# Editing a nanobody against a glycosyltransferase

The target is a glycosyltransferase from Alphaproteobacteria, possibly a single domain of it: MRHLVILAKAPHLGAVKCRLGRDIGSLAALQFYERNLRLTLRRLSRDRRWRTSLAITGAPTRWSNITPRNVQIMEQGHGDLGDRMRRVMEAMPSGPVIIIGSDIPNISHHDIYNAFSELGRTDMVLGPALDGGFWLIGEARRRPLPPIFKNVRWSSQYTLKDTLDNLDYRHTYSFIRKLLDVDDGKSYDIWRKTNKKYNL

The starting binder is a 117-residue nanobody: EVQLVESGGGLVQPGGSLRLSCVGSGRTLSTYNMGWYRQAPGQEPEFLARITEGGTTDYADSVKGRFTISRDLAKSTVYLQMDYLKPEDTAVYYCNAINVEIVDAAWGQGTQVTVSS

Co-folded model of the target and the binder:
Amino acid sequence: MRHLVILAKAPHLGAVKCRLGRDIGSLAALQFYERNLRLTLRRLSRDRRWRTSLAITGAPTRWSNITPRNVQIMEQGHGDLGDRMRRVMEAMPSGPVIIIGSDIPNISHHDIYNAFSELGRTDMVLGPALDGGFWLIGEARRRPLPPIFKNVRWSSQYTLKDTLDNLDYRHTYSFIRKLLDVDDGKSYDIWRKTNKKYNL
Amino acid sequence: EVQLVESGGGLVQPGGSLRLSCVGSGRTLSTYNMGWYRQAPGQEPEFLARITEGGTTDYADSVKGRFTISRDLAKSTVYLQMDYLKPEDTAVYYCNAINVEIVDAAWGQGTQVTVSS
């Protein structure tokens, strides 16, 4: 079984998109975050080629309004992003696992299917973000990997490179398309202009 | 983006030799780490050999001393010389190219090698 996990923070004022909130206001940033999370969940959980889970921070009761009934909710737990992603991957039943963030609009089911297709031949797949991080990371889980999140500089331009530097060259990986992370007023304006015609 | 095409596979007798070629296009190979892998039916891909952008080579223990990776950057080609072939070497052989600095990675379509009498 193919497993898709969406990582999300609880949608509280001041708790999400703080940099974006400084540029466009805290309420607008929260509305953007919640709207995109809701759309991403609905779009990706409808595809029966994988099972969708939502891994959250904060109280589960705030998620019931935006979470489809076929989506399981789980906690990320404590630690840095690497600790949380490792925990989430280990909690999944057997089969390939893909983790995506909730800060990237425009993720399609084609992106997820392509990522799972790459895992048919490589140990890992990564979706590069424009800021030097990644919006998607996946493991085929056919054989053990080294500790891929050791000494990673999170929330930096080095995040992707540091993650890949932990791999032995005997482990294989592929990239899928690069996407725009919306985390400030400038990237928000780019997203709005690009999506004006098709904004749902 | 770099594109890769393997060739040179075929049927060979045990103890024989083959030379595989991997031709790159779209970008120059000088900044890529290049590798060879193989996959037999129902098995995971096996790493065979790597040549880094700086020219350093690495080999899997299973082929060390029998296989040699090399490159000709002027022809945009990476080679795998395979000597003393055994029936166990029967597989589809793939090349790859990776450049993390420009976030580019490619795999070829594969070439079949069969070692049989």
């Amino acid at each position: 079984m193919r497993h898709l996990v969406i990582l999300a923070k609880a949608p509280h004022l001041g708790a999400v998109k703080c940099r974006l909130g400084r540029d466009i206001g805290s309420l607008a940033a929260l509305q953007f975050y919640e709207r995109n999370l809701r759309l991403t969940l609905r779009r990706l959980s409808r595809d029966r080629r994988w099972r969708t889970s939502l891994a959250i921070t904060g109280a589960p009761t705030r998620w019931s309004n935006i979470t489809p009934r076929n989506v399981q909710i789980m906690e990320q737990g404590h630690g840095d992003l690497g600790d949380r992603m490792r925990r989430v991957m280990e909690a999944m039943p057997s089969g390939p696992v893909i983790i995506i963030g909730s800060d990237i609009p425009n993720i399609s089911h084609h992106d997820i299917y392509n990522a799972f297709s790459e895992l048919g031949r490589t140990d890992m797949v990564l979706g590069p973000a424009l800021d030097g991080g990644f919006w998607l990371i996946g493991e085929a889980r056919r054989r053990p990997l080294p500790p891929i999140f050791k000494n990673v500089r999170w929330s930096s331009q080095y995040t992707l490179k540091d993650t890949l530097d932990n791999l032995d060259y005997r482990h294989t990986y592929s990239f899928i398309r690069k996407l725009l992370d919306v985390d400030d007023g400038k990237s928000y304006d780019i997203w709005r202009k690009t999506n004006k015609k098709y904004n749902l | 983006e770099v594109q890769l095409v393997e060739s040179g596979g075929g049927l060979v007798q045990p103890g024989g030799s083959l030379r595989l070629s991997c031709v790159g296009s779209g970008r120059t190979l000088s900044t890529y780490n290049m590798g060879w892998y193989r996959q037999a039916p129902g098995q995971e891909p096996e790493f065979l050999a790597r040549i880094t952008e700086g020219g350093t080579t690495d080999y899997a223990d299973s082929v060390k001393g029998r296989f040699t990776i090399s490159r000709d950057l002027a022809k945009s080609t990476v080679y795998l010389q395979m000597d003393y072939l055994k029936p166990e070497d029967t597989a589809v052989y793939y090349c790859n190219a990776i450049n993390v600095e420009i976030v580019d990675a490619a795999w070829g379509q594969g070439t079949q090698v069969t070692v049989s009498s």

Numbering is sequential along each chain, without an antibody scheme. Here, residues numbered above 117 always belong to the target, and the rest to the binder.

The site includes strand residues Pro128 and Tyr173 to Phe175, helix residues Leu160 and Leu164, and loops bearing Arg142 and Tyr169. The binder meets it with its framework and two of its variable loops, CDR2 and CDR3.

All structures and binding effects here are computed, and only experiments could confirm them. Each step edits the template, the best design so far, which is replaced only when a variant improves on it.

## Step 1: Thr31Ser + Val103Ala

Is this variant a tighter or a looser binder than the template?

Prediction: Tighter. Residue 31, in CDR1, makes no lasting target contact in either form. In CDR3, Val103 rests against Pro128, Leu160 and Phe175, while the smaller alanine keeps only Pro128. A methyl group may fit more comfortably here, though neither edit is tested alone. Both enter the template.

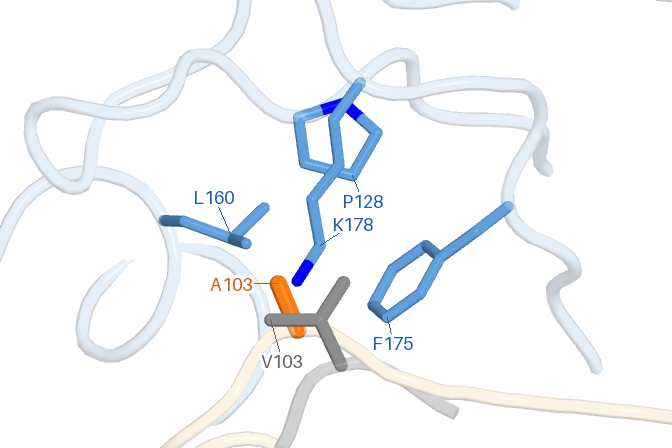
Val103Ala near Pro128, Leu160 and Phe175, with the old side chain gray, the new one orange and target residues blue. Here and below, any dashes link polar atoms that lie close in one sampled model; the text counts only contacts that most of the models share.

## Step 2: Ala103Gly

True or false: this edit changes binding very little.

Prediction: False; binding deteriorates sharply, and no reliable binding arrangement emerges. Glycine removes the methyl group that meets Pro128 and makes the backbone more flexible. Either could unsettle CDR3.

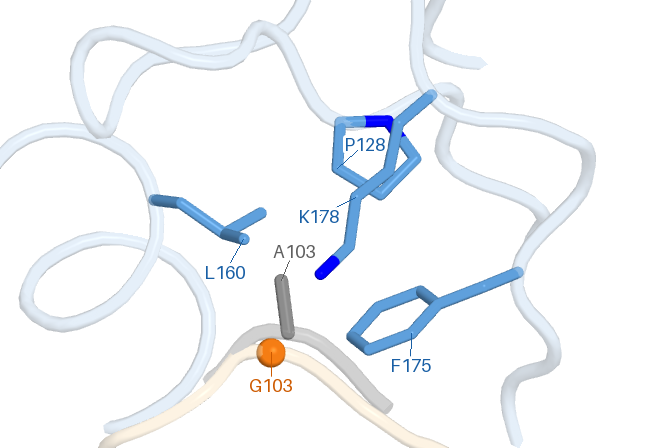
Ala103Gly overlaid on the template's pose, near Pro128, Leu160 and Phe175.

## Step 3: Ile98Phe

Is this a gain or a loss for binding?

Prediction: Seemingly a large loss. Ile98, in CDR3, lies against Tyr173, and the variant has no dependable pose. Phenylalanine is also hydrophobic, so the shape of its broad, flat ring may be the trouble.

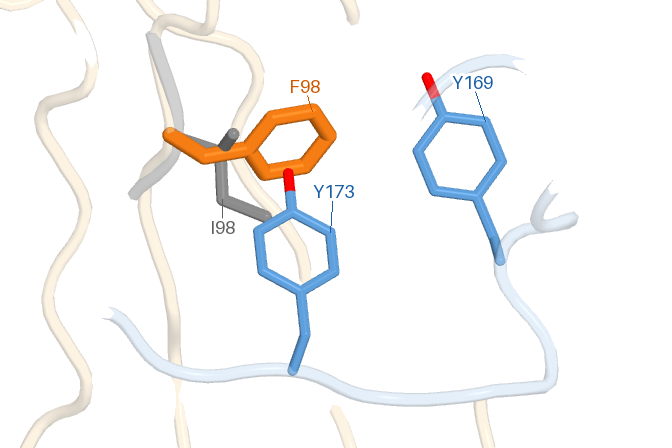
Ile98Phe beside Tyr169 and Tyr173.

## Step 4: Asp58His + Ala103Leu

Will the target be bound less tightly after these edits?

Prediction: Yes, far less tightly, with the binder's placement uncertain. Histidine replaces a CDR2 acid that touches Tyr169, and leucine adds bulk beside Pro128. Crowding is plausible, but either edit could be responsible.

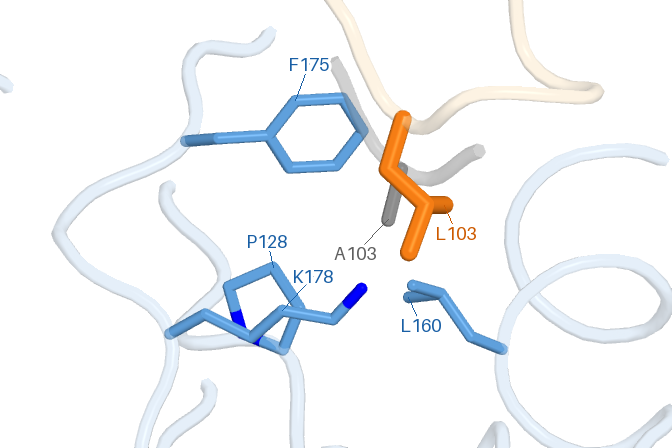
Ala103Leu among Pro128, Leu160, Phe175 and Lys178.

## Step 5: Ile98Phe + Ala105Ser

A colleague thinks this variant binds more poorly than the template. Is that so?

Prediction: Yes, it binds more poorly and lacks a trustworthy pose. Serine adds a hydroxyl where CDR3's Ala105 meets Phe175. The loss is milder than with Ile98Phe alone, suggesting that serine partly offsets the ring beside Tyr173.

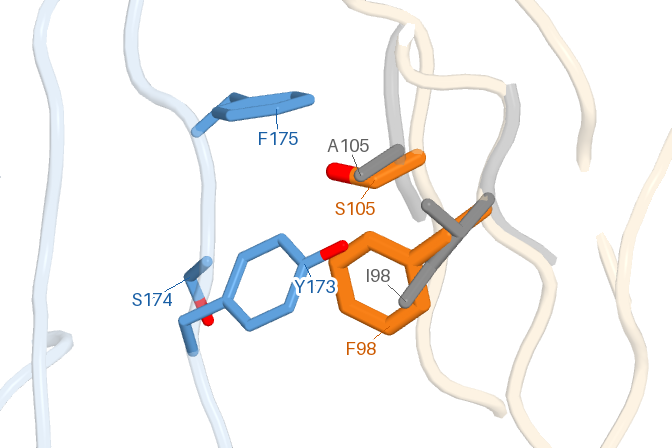
Ile98Phe + Ala105Ser along Tyr173, Ser174 and Phe175.

## Step 6: Ile98Asn + Asp104Pro

Do these edits tighten or loosen binding?

Prediction: They loosen it greatly, leaving the pose unresolved. Asparagine puts a polar amide where isoleucine covers Tyr173. Asp104 only grazes Phe175, but proline restricts the backbone and could reshape CDR3.

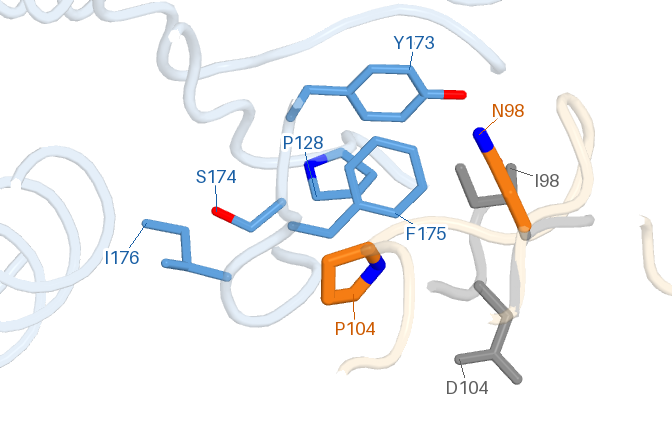
Ile98Asn + Asp104Pro overlaid on the template's pose, near Tyr173 and Phe175.

## Step 7: Ile98Asp + Ile102Asn

True or false: this pair makes little difference to binding.

Prediction: False; binding falls steeply, with no convincing complex. Aspartate brings a charge to the nonpolar contact with Tyr173, which is probably costly. Ile102, also in CDR3, hydrogen-bonds to Lys178 through its backbone, so its side chain's role is less clear.

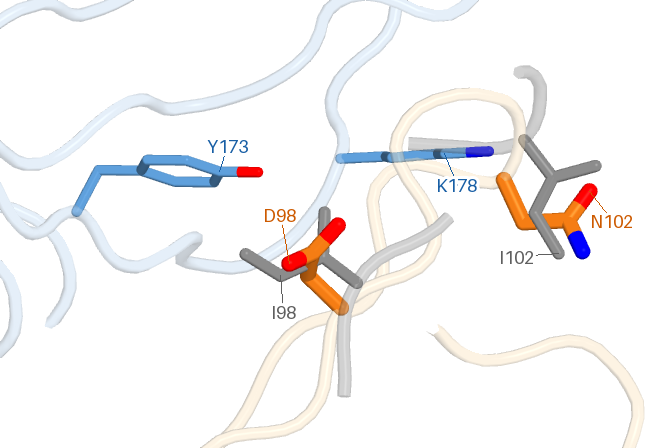
Ile98Asp + Ile102Asn with Tyr173 and Lys178.

## Step 8: Arg50Val

Would you call this a gain or a loss?

Prediction: Seemingly a gain. Both arginine and valine at this CDR2 position lie against Tyr169. Valine may supply that contact without confining a long, charged side chain beside the ring. Val50 joins the template.

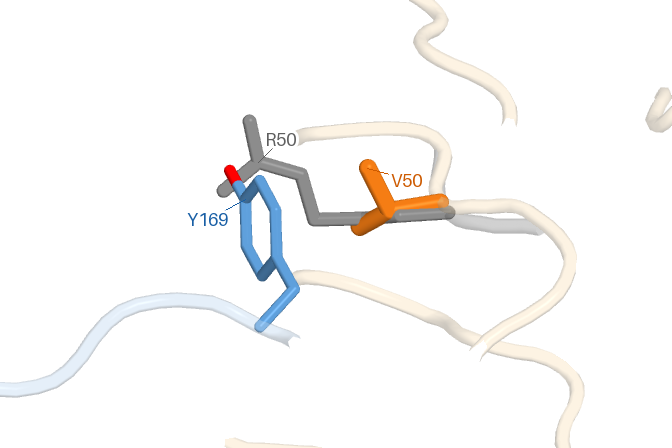
Arg50Val next to Tyr169.

## Step 9: Ala103Asp

Will this edit weaken the hold on the target?

Prediction: Yes, severely, and the binder finds no well-defined position. In the current template, Ala103 touches both Pro128 and Phe175. A carboxylate there would probably give up water for nonpolar neighbors that cannot compensate.

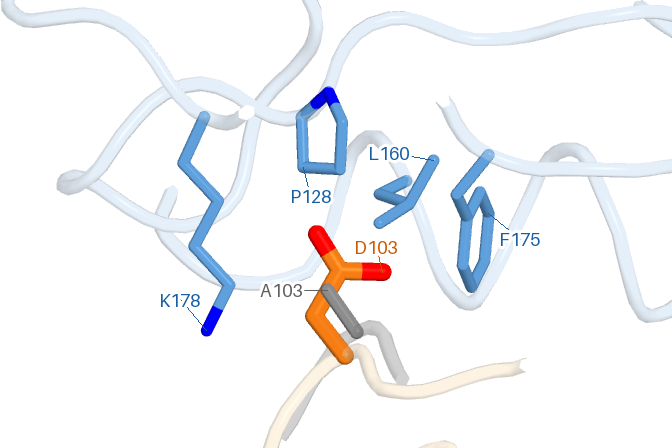
Ala103Asp overlaid on the template's pose, near Pro128, Phe175 and Lys178.

## Step 10: Val50Pro + Ile102Leu

Is my colleague justified in expecting poorer binding from this pair?

Prediction: Yes, much poorer, with no reliable pose. Proline removes a backbone hydrogen-bond donor and may distort the strand facing Tyr169. Leucine could in principle keep residue 102's backbone bond to Lys178, but its effect cannot be separated out.

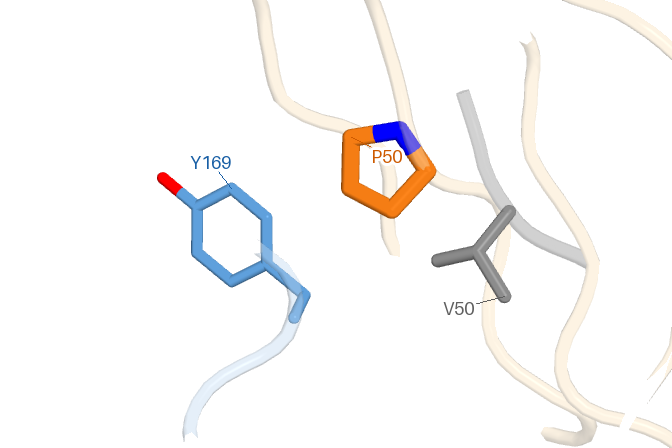
Val50Pro next to Tyr169.

## Step 11: Ile98Pro + Val100Phe

Is the result a tighter or a looser binder?

Prediction: Far looser, and how it would dock is unclear. Proline replaces the Tyr173 contact residue and constrains CDR3. Further along that loop, a bulky ring replaces the compact Val100 against Lys161 and Leu164. Either could spoil the fit.

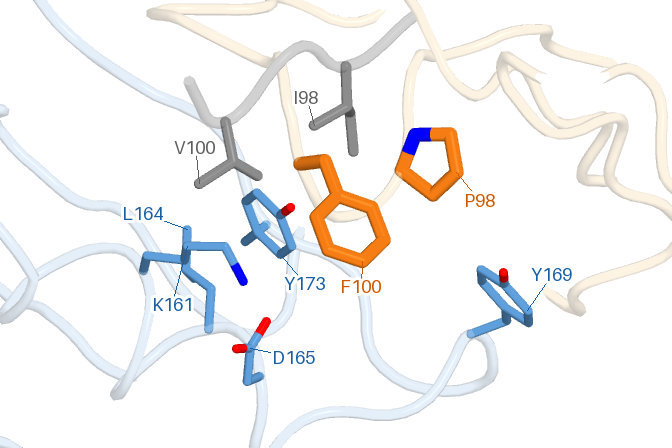
Ile98Pro + Val100Phe overlaid on the template's pose, near Lys161, Leu164 and Tyr173.

## Step 12: Ile98Tyr + Asp104Leu

True or false: binding stays about the same.

Prediction: False; it drops heavily, without a credible pose. Tyrosine may fit poorly against Tyr173, echoing phenylalanine. Leucine also removes a charge at the edge of Phe175, with an unknown share in the result.

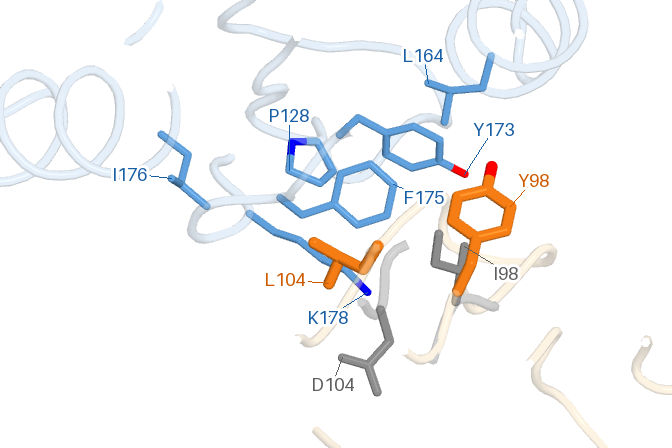
Ile98Tyr + Asp104Leu overlaid on the template's pose, near Tyr173 and Phe175.

## Step 13: Val50Met + Ala105Met

Does binding gain or lose here?

Prediction: It appears to lose a great deal, and the pose is indeterminate. Long methionines replace short side chains against Tyr169 and Phe175. Position 50 has already accommodated arginine, so crowding seems likelier at 105, though neither edit is isolated.

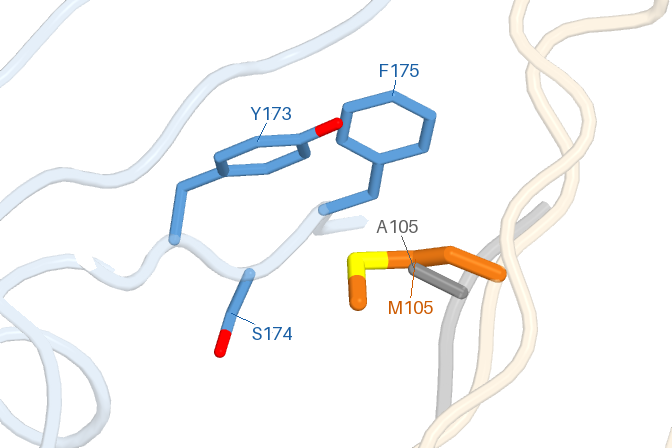
Ala105Met beside Tyr173, Ser174 and Phe175.

## Step 14: Asn99Ser + Ala105Ser

Will the target be held less tightly after this pair?

Prediction: No, more tightly. Ser105 keeps alanine's contact with Phe175 and adds a hydrogen bond to that residue's backbone. In CDR3, Ser99 brushes Phe175, whereas Asn99 has no persistent contact. The framework's Trp107 also gains a hydrogen bond to Ser174.

The new bonds plausibly secure the binder along the target strand, consistent with step 5, although Ser99 may contribute too. Both edits enter the template.

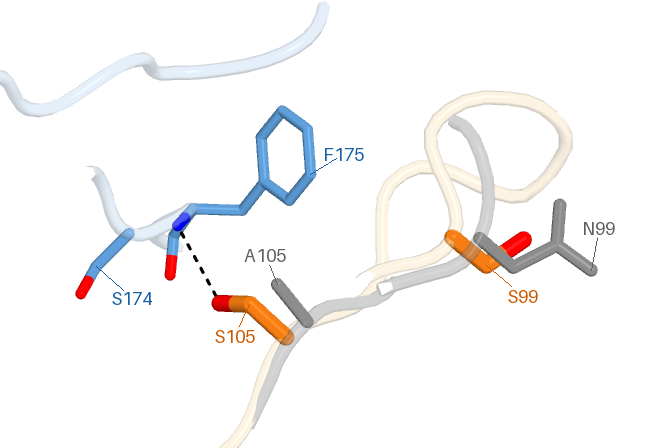
Asn99Ser + Ala105Ser beside Ser174 and Phe175.

## Step 15: Ser99Asp + Asp104Met

My colleague expects this variant to bind more poorly. Do you agree?

Prediction: Yes, far more poorly, with no dependable placement. Both original residues only skim Phe175, so their contacts explain little. Shifting a negative charge from 104 to 99 may disturb the loop itself.

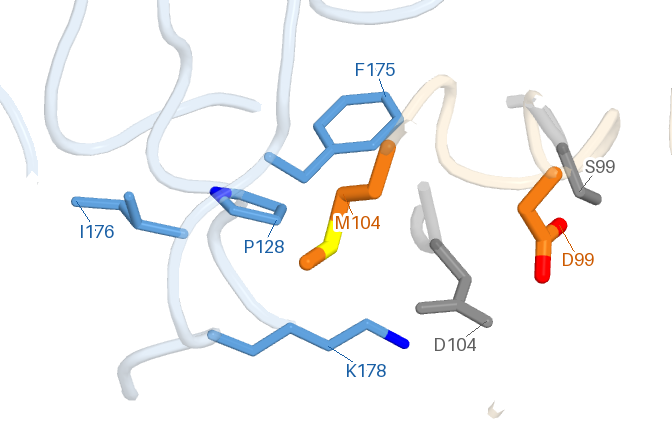
Ser99Asp + Asp104Met overlaid on the template's pose, near Phe175 and Lys178.

## Step 16: Thr52Arg + Ala103Met

Tighter or looser than the template?

Prediction: Looser. Residue 52, in CDR2, has only glancing contact with Tyr169 before and after. Met103 keeps Pro128 and reaches Gly132, Leu160 and Lys178, but loses Phe175. The wider reach may come with strain, though the added arginine could also be costly.

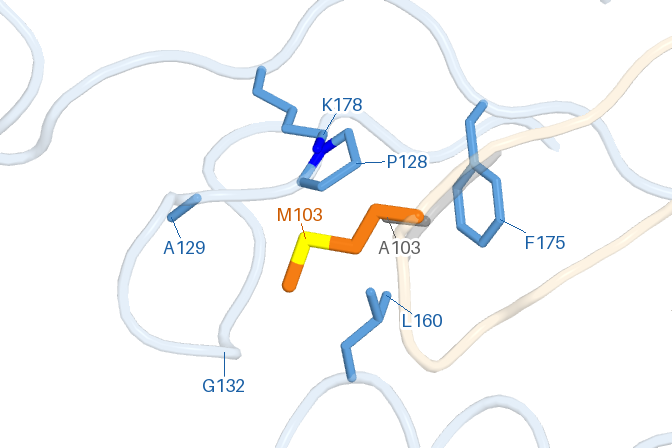
Ala103Met among Pro128, Gly132, Leu160, Phe175 and Lys178.

## Step 17: Val100Tyr

True or false: this edit hardly affects binding.

Prediction: False; binding deteriorates greatly. Valine nestles against Lys161 and Leu164, while tyrosine retains only Lys161. The ring is probably too large to settle against the helix, which would also fit step 11.

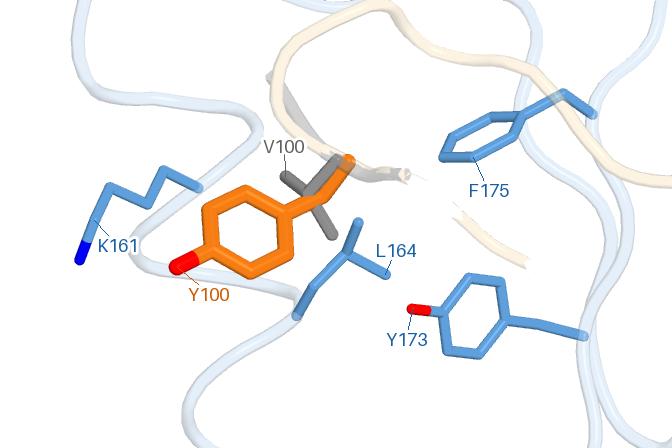
Val100Tyr near Lys161, Leu164, Tyr173 and Phe175.

## The final design

The best design is the template from step 14, carrying Thr31Ser + Arg50Val + Asn99Ser + Val103Ala + Ala105Ser. It is predicted to bind far better than the start, and its interface is modelled with confidence.

Its sequence is: EVQLVESGGGLVQPGGSLRLSCVGSGRTLSSYNMGWYRQAPGQEPEFLAVITEGGTTDYADSVKGRFTISRDLAKSTVYLQMDYLKPEDTAVYYCNAISVEIADSAWGQGTQVTVSS

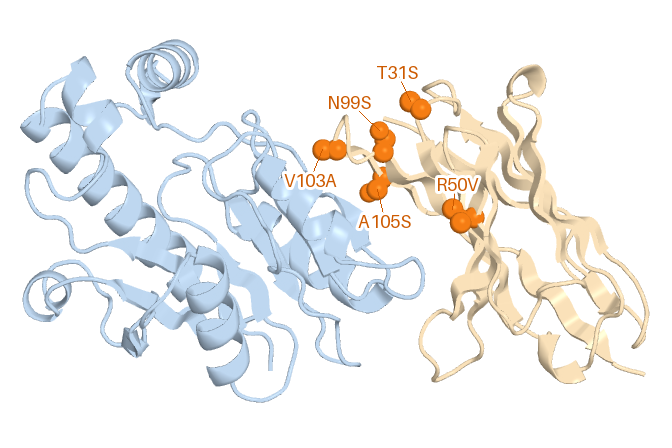
The final complex, with the target pale blue, the binder pale orange and side chains that differ from the start as orange spheres.

## What this target wants

The predictions favor compact side chains at the CDR contacts: isoleucine at 98 against Tyr173, valine at 100 against Lys161 and Leu164, alanine at 103 against Pro128 and Phe175, and valine at 50 against Tyr169. At 105 they favor serine, which reaches the backbone of Phe175, alongside serine at 99. Ile102 adds a backbone bond to Lys178.

The framework supplies the rest, although no step tests it. Tyr37 hydrogen-bonds to the backbone of Tyr169, and Phe47 lies against that residue. Glu44 forms a salt bridge with Arg142, despite sitting near the like-charged Asp123, and Pro45's backbone bonds to Arg143. Trp107 covers Arg121, Thr122 and Thr172 and bonds to Ser174.

The clearest things to avoid are phenylalanine at 98, tyrosine at 100, and glycine or aspartate at 103. Paired edits also caution against prolines, other replacements for Ile98 or Asp104, and long side chains at 103 or 105. On this surface, modelled binding seems to depend more on a close fit than on how many residues a side chain can reach.